# Reading a Binder Interface on a DUF2147 Domain Protein

How does a small helical protein hold on to a surface that is greasy in one place, polar in another and positively charged in a third? That is the problem posed by this site on a DUF2147 domain-containing protein from Sphingomonadaceae. The binder is a 63-residue minibinder. Every structure and every verdict below is a prediction model's view of the interface, not a laboratory finding.

Target sequence: MNRKLLTKTMAVMLAALALSPAASQAQSVNTDGDHNAGQVMGTWINPRGTVKVQTGDCGTNLCGRVVWAAPAAEADARGSGVGQLIGTELLRDYRAAGTGHYQGTVYVPDMGRTFYSTIDQRDPNDIRISGCILGGLLCKSQDWHRV

Starting binder, the first template: DENERIYRARKAMSEEEFERVMRKIADALGVEYEELASGGVPDTEEARAAVRRVLREEREAAQ

Predicted structure:
């Protein structure tokens, strides 16, 4: 395996989660008593403001799909072989693993691969999404904000 | 789950402990520390086996 590819995978994984913004509707502020997955349910924008992911239930697990992306983000995804970024399930099969802590996998469109991932609820309006290699040993994180 | 166990072990480490663990893993794999720490090492089963072994040894040494 090419060492530069793994380095690019870590950066690309975080960059793919950071792709561009556009229209959003309010997944309005969840009430205090979110009945399904607590405060992790909602619509979240990446640090760059280029992608919005809506979290929800997929059976017994938490998942997240792109509901909006800026044109540049869609173009980058198409260049990587993804047909449409909007509708793509980026956050897959997360299970609760402690208060405000979830483990699952994140799909990175630019690499066409998934990686071990965690979601940590930092407060009602901020989650930290981490993607990892070598199990959970080496992780990179992004803080996503509720919109 | 093995990934979650490794994640939790990592989160429990001080910065000093993590650096020591990483240097042992780099030695076991025959790579430079900076290469491992930057994520430049391929995520192979051999690499994962080295991670598991070093983490086990560190846990046992701490008892």
């Amino acid at each position: 395996m090419n060492r530069k590819l793994l380095t690019k995978t870590m950066a690309v994984m975080l960059a793919a989660l950071a792709l561009s913004p556009a229209a959003s509707q309010a997944q309005s502020v969840n009430t205090d008593g979110d009945h399904n997955a607590g405060q992790v349910m909602g619509t979240w924008i990446n640090p760059r403001g280029t992608v919005k992911v809506q979290t929800g239930d997929c059976g017994t697990n938490l998942c997240g799909r792109v509901v909006w992306a800026a044109p540049a983000a869609e173009a980058d995804a198409r260049g990587s072989g993804v047909g449409q970024l909007i509708g793509t399930e980026l956050l897959r099969d997360y299970r609760a693993a402690g208060t405000g802590h979830y483990q699952g996998t994140v799909y990175v469109p630019d690499m066409g691969r998934t990686f071990y991932s965690t979601i940590d609820q930092r407060d009602p309006n901020d989650i930290r999404i981490s993607g990892c290699i070598l199990g959970g040993l080496l992780c990179k994180s992004q803080d996503w904000h509720r919109v | 789950d093995e990934n979650e166990r490794i994640y939790r072990a990592r989160k429990a480490m001080s910065e000093e402990e993590f650096e020591r663990v990483m240097r042992k893993i780099a030695d076991a794999l025959g790579v430079e520390y900076e290469e491992l720490a930057s994520g430049g090492v391929p995520d192979t089963e051999e690499a994962r086996a080295a991670v598991r072994r070093v983490l086990r040894e560190e846990r046992e040494a701490a008892q």

On the target, L134, L137 and L138 offer a nonpolar patch. H101, Q103, Y116 and T118 form a mixed polar and aromatic strand surface, and R113 and K140 bring positive charge. Each variant below changes the current template at two positions. Try to guess each answer before reading on.

## The leucine patch and the loop beside it

What happens when M22Q on helix 2 is combined with R48K on helix 4?

Result: the variant ranks far lower, and the template stays. In the template, binder M22 rests on target L137 and L138, and R48 on L134. Neither Q22 nor K48 keeps a steady contact, and as the pose shifts, Y7 loses H101 and G136. Glutamine's polar side chain probably suits leucines less well than methionine's, though the two changes cannot be separated.

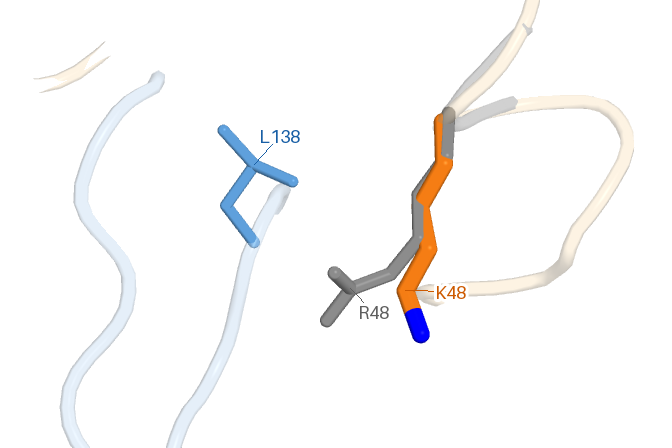
R48K with target L138; the old side chain is gray, the new one orange and the target blue, with the old binder laid onto the new pose. Throughout, dashed lines are the polar contacts of just the one model drawn; the text counts only contacts that most of the models share.

How does the template respond to R10P on helix 1 together with S38E in the loop before helix 4?

Result: it underperforms in silico by a wide margin, so neither change is kept. R10 had only marginal contact with G136 and L137, and S38 with T7. In a different pose, P10 meets T118 and C139, while E38 packs against L6 and T7 and its side chain hydrogen-bonds to their backbone. New contacts do not rescue the variant, perhaps because proline disturbs helix 1.

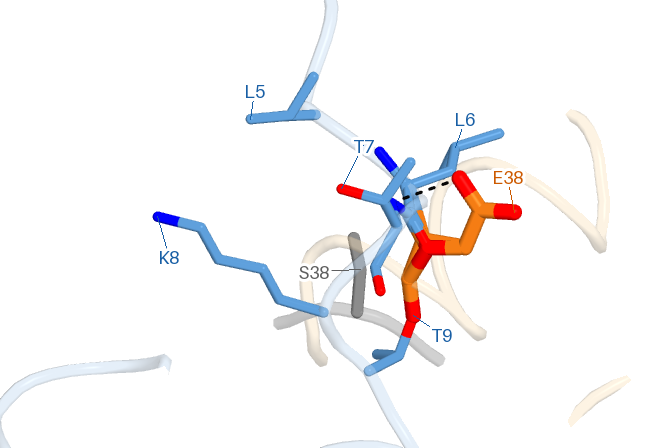
S38E near target L6 and T7, with the old binder laid onto the new pose.

Can the same loop take G40R and P42A?

Result: the prediction calls it level, and the template is unchanged. G40's backbone hydrogen bond to T7 gives way to packing of R40 on T7. P42 grazed L6 and L134; A42 grazes only L134. One modest contact seems to replace another.

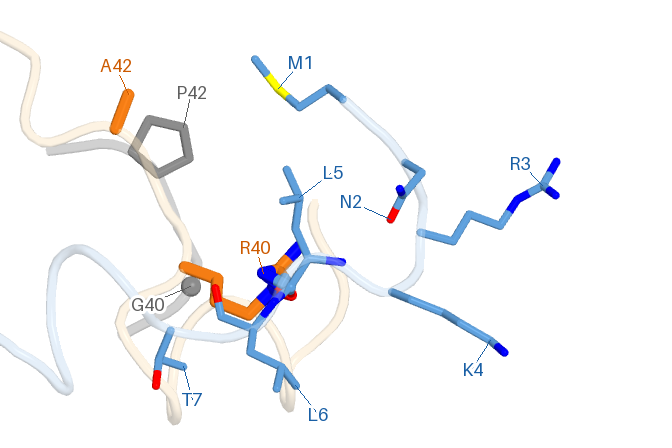
G40R and P42A near target L5, L6 and T7.

## Helix 1 and the strand surface

What do Y7F on helix 1 and E35G on helix 3 do together?

Result: computed binding goes down sharply, and the template stays. Y7 packs on H101, Y116, T118, G136 and C139, while E35 has no steady contact. The model does not settle on a placement for this variant, so its new contacts cannot be read. Phenylalanine keeps the aromatic ring, so the lost hydroxyl is not an obvious cause of so large a drop; glycine may loosen helix 3, but the pair leaves this open.

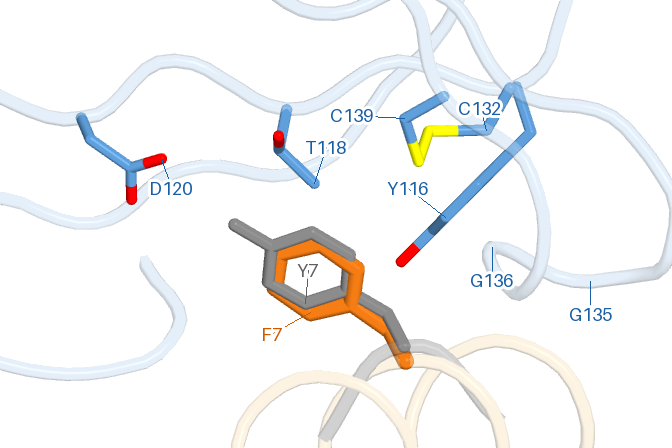
Y7F near target Y116, T118 and C139.

Do D1I at the binder's start and P42R in the loop help?

Result: this is expected to be a much weaker binder, and both changes are dropped. D1 only grazed Q103, and P42 only grazed L6 and L134. With no reliable placement for I1 or R42, the contacts do not explain the size of the fall.

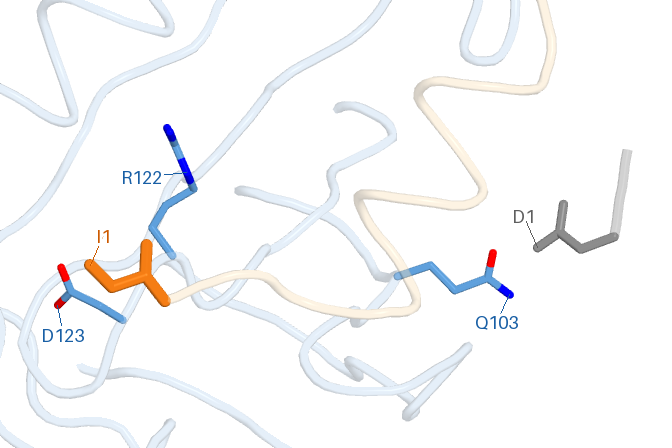
D1I near target Q103, R122 and D123, with the variant laid onto the template's pose.

What if I6P on helix 1 is paired with G40A in the loop?

Result: the variant lands far behind in the prediction, leaving the template as it was. I6 packs on G136 and L137, and G40's backbone hydrogen-bonds to T7; P6 and A40 hold neither steadily, and the pose is different. Proline fits poorly inside a helix, which may be why the binder moves.

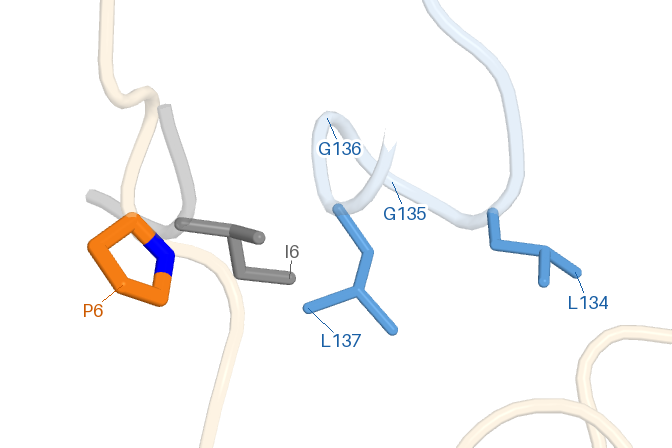
I6P near target L134, G135, G136 and L137.

Can helix 1 accept E4V, with S38T in the loop?

Result: it ranks far lower, and the template stands. E4 hydrogen-bonds to H101 and Y116 and packs on Q103, whereas S38 only brushes T7. The variant has no dependable modelled pose. Valine's side chain cannot hydrogen-bond, a likely handicap among these polar neighbors, although S38T may contribute.

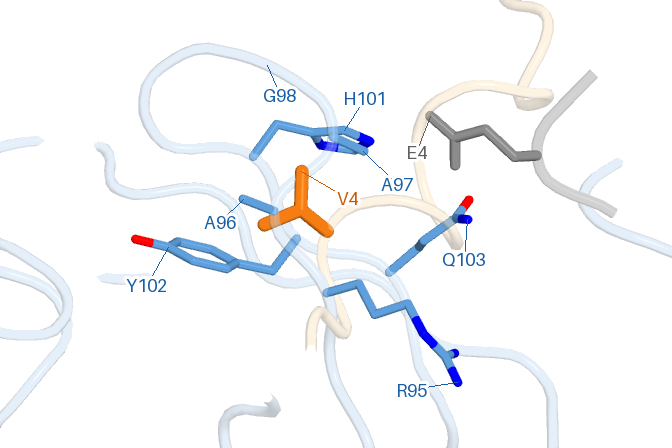
E4V near target H101 and Q103, with the variant laid onto the template's pose.

How does Y7D on helix 1 fare alongside P42R in the loop?

Result: computed binding falls a long way, and nothing is carried forward. Y7 covers H101, Y116, T118, G136 and C139, while P42 makes only marginal contact with L6 and L134. No trustworthy placement emerges for either new residue. Aspartate is smaller, charged and lacks a ring, so it probably cannot replace tyrosine's packing; P42R remains a possible contributor.

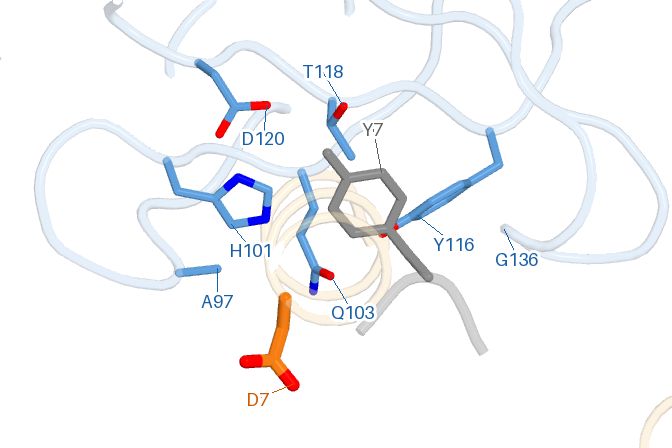
Y7D near target H101, Y116 and T118, with the variant laid onto the template's pose.

What follows from N3V and E4K, neighbors on helix 1?

Result: the pair underperforms in silico by a large margin, so the template remains. V3 keeps N3's packing on Y116 and G135. K4 retains only packing on Y116, losing E4's hydrogen bonds to H101 and Y116 and its contact with Q103. Elsewhere, Y7 loses H101 and G136, and R8 loses its side-chain bond to the backbone of A97. D43 gains a salt bridge with R113, but R48 now sits near that same positive charge. Reversing the charge at position 4 is the likelier problem, since V3 keeps its contacts.

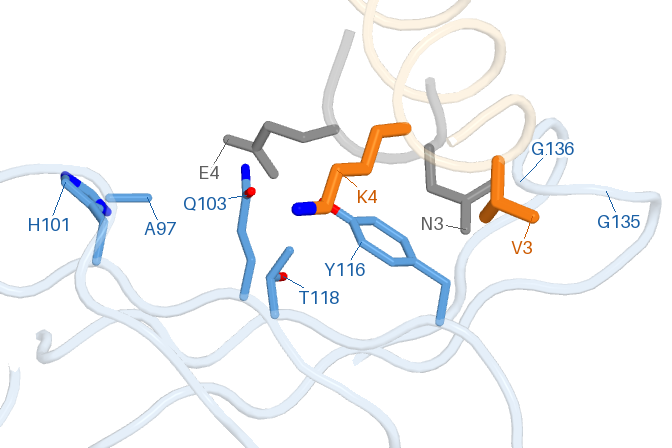
N3V and E4K near target H101, Q103, Y116 and G135.

Does R10M on helix 1 work with D43F in the loop?

Result: the prediction puts it far behind, and the template is kept. R10 has marginal contact with G136 and L137. D43 packs on I133 and L134, and its side chain hydrogen-bonds to L134's backbone. The new placement is unreliable. Phenylalanine cannot make that side-chain bond, which may matter, but the pair does not isolate it.

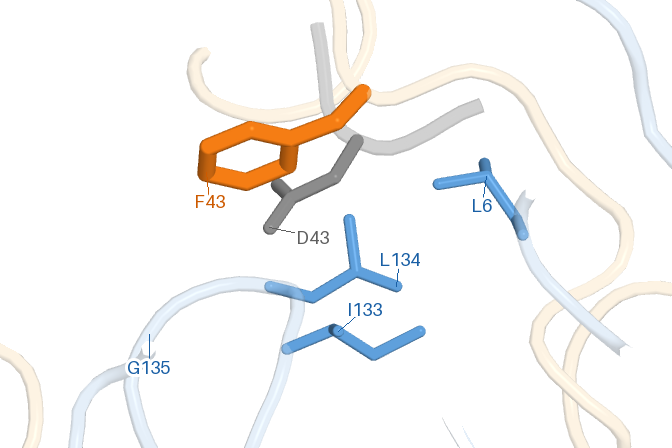
D43F near target I133 and L134, with the variant laid onto the template's pose.

## Helices 2 and 4 around L134 and L137

What do F18L on helix 2 and A47L on helix 4 change?

Result: the variant comes out ahead in the prediction and becomes the new template, carrying both changes. L18 still packs on L137, as F18 did, while L47 packs on L134, which A47 only grazed. The pose shifts: M13 gains L137, and M22 and L36 gain L134. In exchange, M22 leaves L137, and D43 loses its packing on L134 and its hydrogen bond to that residue's backbone. Leucine's extra nonpolar bulk at position 47 plausibly helps, though the changes arrive together.

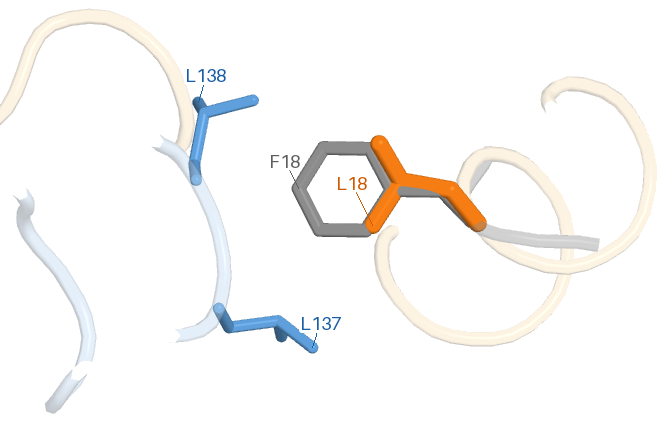
F18L near target L137 and L138, with the old binder laid onto the new pose.

Can this template take Y7L on helix 1 and L18G on helix 2?

Result: it is predicted to bind far more weakly, so the template holds. Y7 packs on H101, Y116, T118, G136 and C139, and L18 on L137. The variant's own contacts cannot be read with confidence. Both changes remove side-chain bulk, glycine nearly all of it, which probably leaves the surface less well covered.

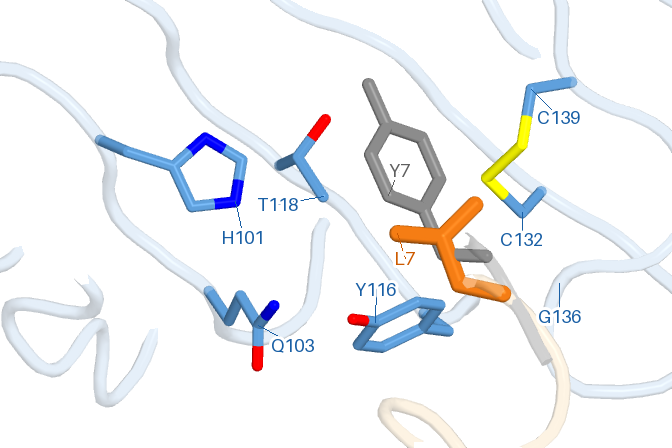
Y7L near target H101, Y116, T118 and C139.

What if S38D in the loop accompanies L47A, which restores the original residue on helix 4?

Result: the variant ranks lower, and L47 stays in the template. A47 only grazes L134, where L47 packs, and D38 loses S38's marginal contacts with T9 and I133. I6 drops G135, while M13 and L18 drop L137. E4 gains a backbone hydrogen bond to Y116, and D43 regains I133 and its side-chain bond to L134's backbone. Alanine's smaller size is a plausible reason, but S38D may share the cost.

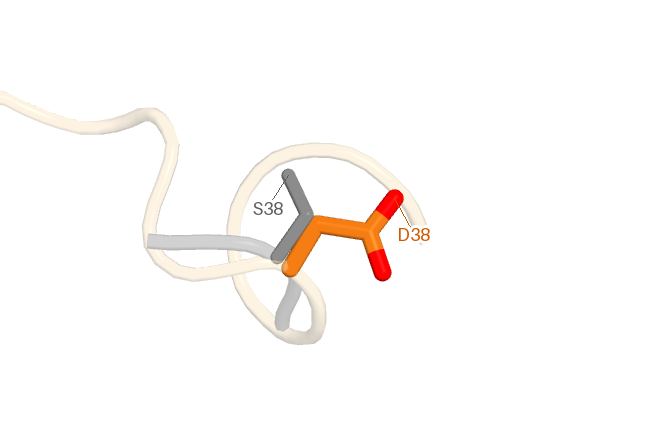
S38D, with the old binder laid onto the new pose; no target residue is close enough to be drawn.

## The loop facing I133 and K140

How does the template respond to I25L on helix 2 and G39Y in the loop?

Result: this variant outperforms the template in silico and replaces it, so L25 and Y39 are carried forward. L25 grazes L137 just as I25 did. Y39 keeps G39's backbone hydrogen bond to R113 and adds packing on M111, F115, G131, C132, I133 and K140. Its side chain also hydrogen-bonds to the backbone of G131 and K140. Nearby, V41 gains a backbone bond to R113 and packing on I133 and L134. Tyrosine's large ring and polar hydroxyl probably suit this mixed surface.

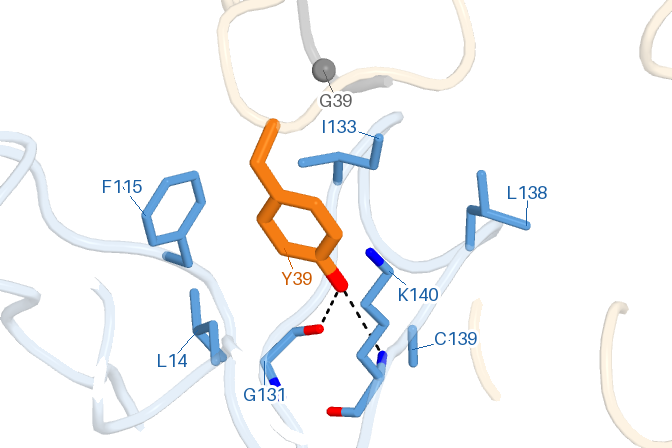
G39Y near target F115, G131, I133 and K140, with the old binder laid onto the new pose.

Does Y7F on helix 1 matter here, paired with K24R on helix 2?

Result: the two designs are rated about equal, and the template keeps Y7 and K24. F7 packs on the same target residues as Y7: H101, Y116, T118, C132 and C139. Neither K24 nor R24 has a steady contact. The shared aromatic ring probably accounts for most of what position 7 contributes.

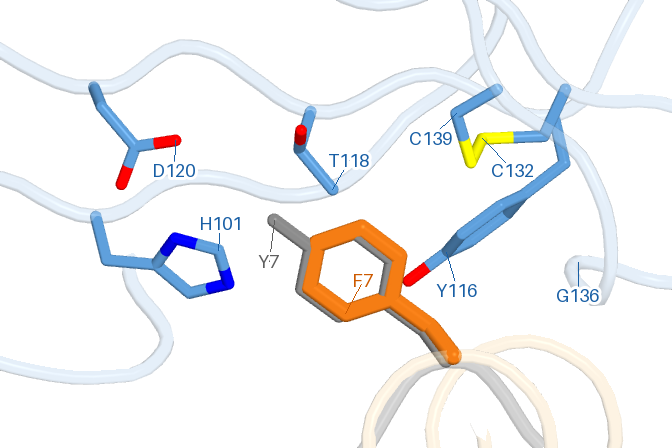
Y7F near target H101, Y116, T118 and C132.

What do S38L in the loop and V51M on helix 4 bring?

Result: the variant comes out behind, and neither change is adopted. M51 packs on L134, which V51 only grazed, but L38 loses S38's marginal touch on I133. I6 also loses G135, M13 loses L137, and Y39 loses M111. The gain on L134 apparently does not repay those losses.

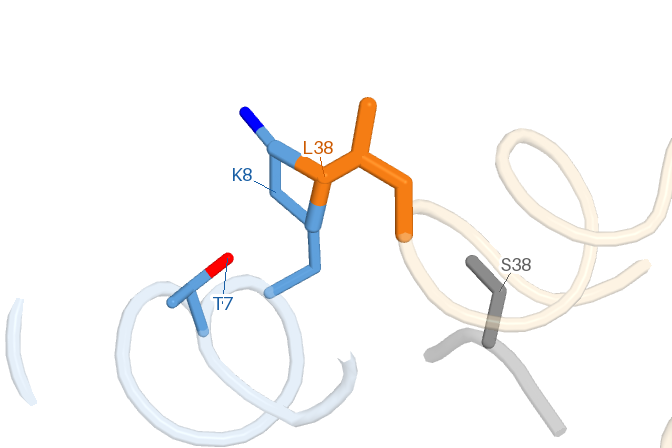
S38L near target T7 and K8.

Can helix 2 hold its place with L18R and L25Y?

Result: computed binding drops steeply, so both leucines stay. L18 packs on L137, and L25 only grazes it. The model gives no firm placement for the variant. A charged arginine is probably a poor match for L137, though L25Y could also contribute.

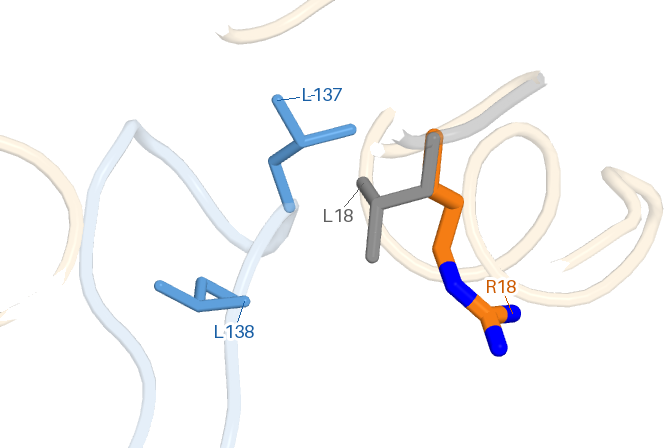
L18R near target L137 and L138, with the variant laid onto the template's pose.

What happens with E2L on helix 1 and V41Y in the loop?

Result: it is expected to be a weaker binder, and the template is retained. Y41 keeps V41's backbone hydrogen bond to R113 but loses packing on I133 and L134. L2 loses E2's marginal contact with G135. Tyrosine may be too large for the space valine fills.

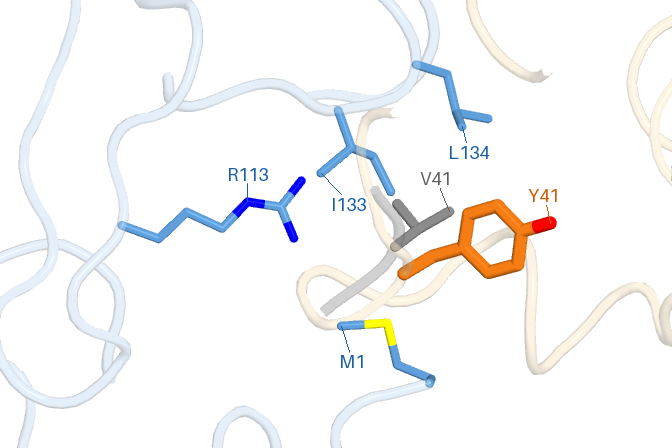
V41Y near target R113, I133 and L134.

Finally, can Y7V on helix 1 and Y39R in the loop replace two tyrosines?

Result: the variant ranks far lower, and both tyrosines remain. V7 packs only on G136, losing H101, Y116, T118, C132 and C139. R39 keeps the backbone bond to R113 but loses Y39's packing and its side-chain bonds to the backbone of G131 and K140. V41 also loses I133 and L134. New contacts from E4 to Q103 and V21 to L137 do not compensate. Losing two aromatic rings is the likeliest reason, with the shares unknown.

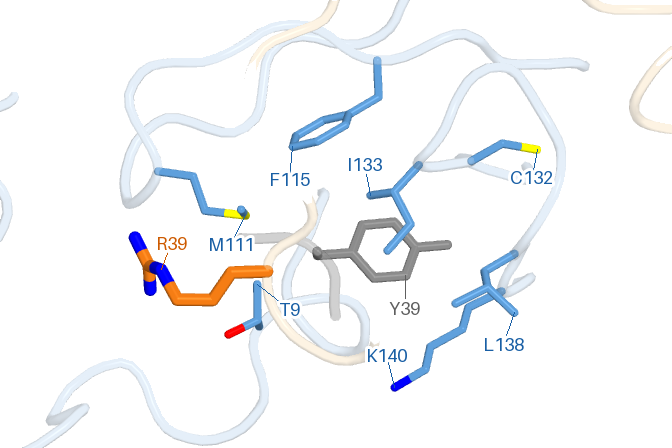
Y39R near target M111, F115, I133 and K140.

## The whole interface

The best design is therefore the template carrying F18L, A47L, I25L and G39Y. It is predicted to be a far stronger binder than the starting design, with a confidently modelled interface.

Final binder: DENERIYRARKAMSEEELERVMRKLADALGVEYEELASYGVPDTEELRAAVRRVLREEREAAQ

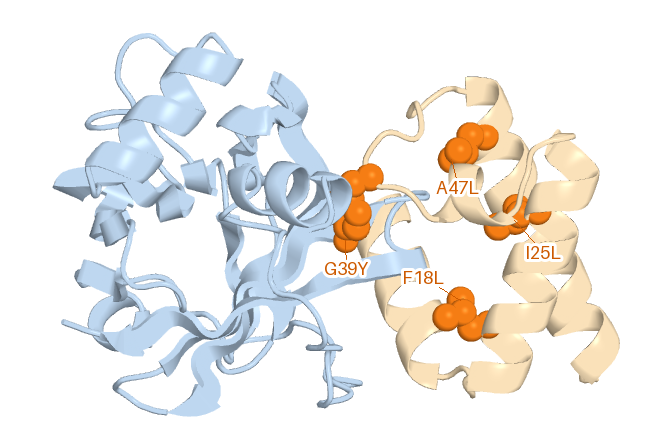
The whole complex, with the target pale blue, the binder pale orange and the side chains that differ from the start shown as orange spheres.

## What this target wants from a binder

On the strand surface, the predictions favor an aromatic residue at position 7, against H101, Y116 and T118. Phenylalanine ties with tyrosine in one pair and falls far behind in another, while aspartate, leucine and valine all fall far behind in theirs. Position 4 favors glutamate, which can hydrogen-bond to H101 and Y116; valine and lysine both do badly, again in pairs.

Around L134 and L137, the predictions favor nonpolar side chains at positions 6, 18, 22 and 47. Avoid glycine or arginine at 18, glutamine at 22 and proline within helix 1. Leucine at 47 looks better than alanine, subject to the changes made beside it.

In the loop, tyrosine at 39 has the broadest set of contacts, and valine at 41 appears to fit better than tyrosine. Positions 40 and 42 tolerate arginine and alanine together, yet P42R appears in two variants that fall far behind, so it remains suspect. Four replacements for S38 sit in losing pairs, none tested alone. The safest reading is to keep the aromatic, acidic and nonpolar contacts in place, and to test the paired changes singly before blaming either one.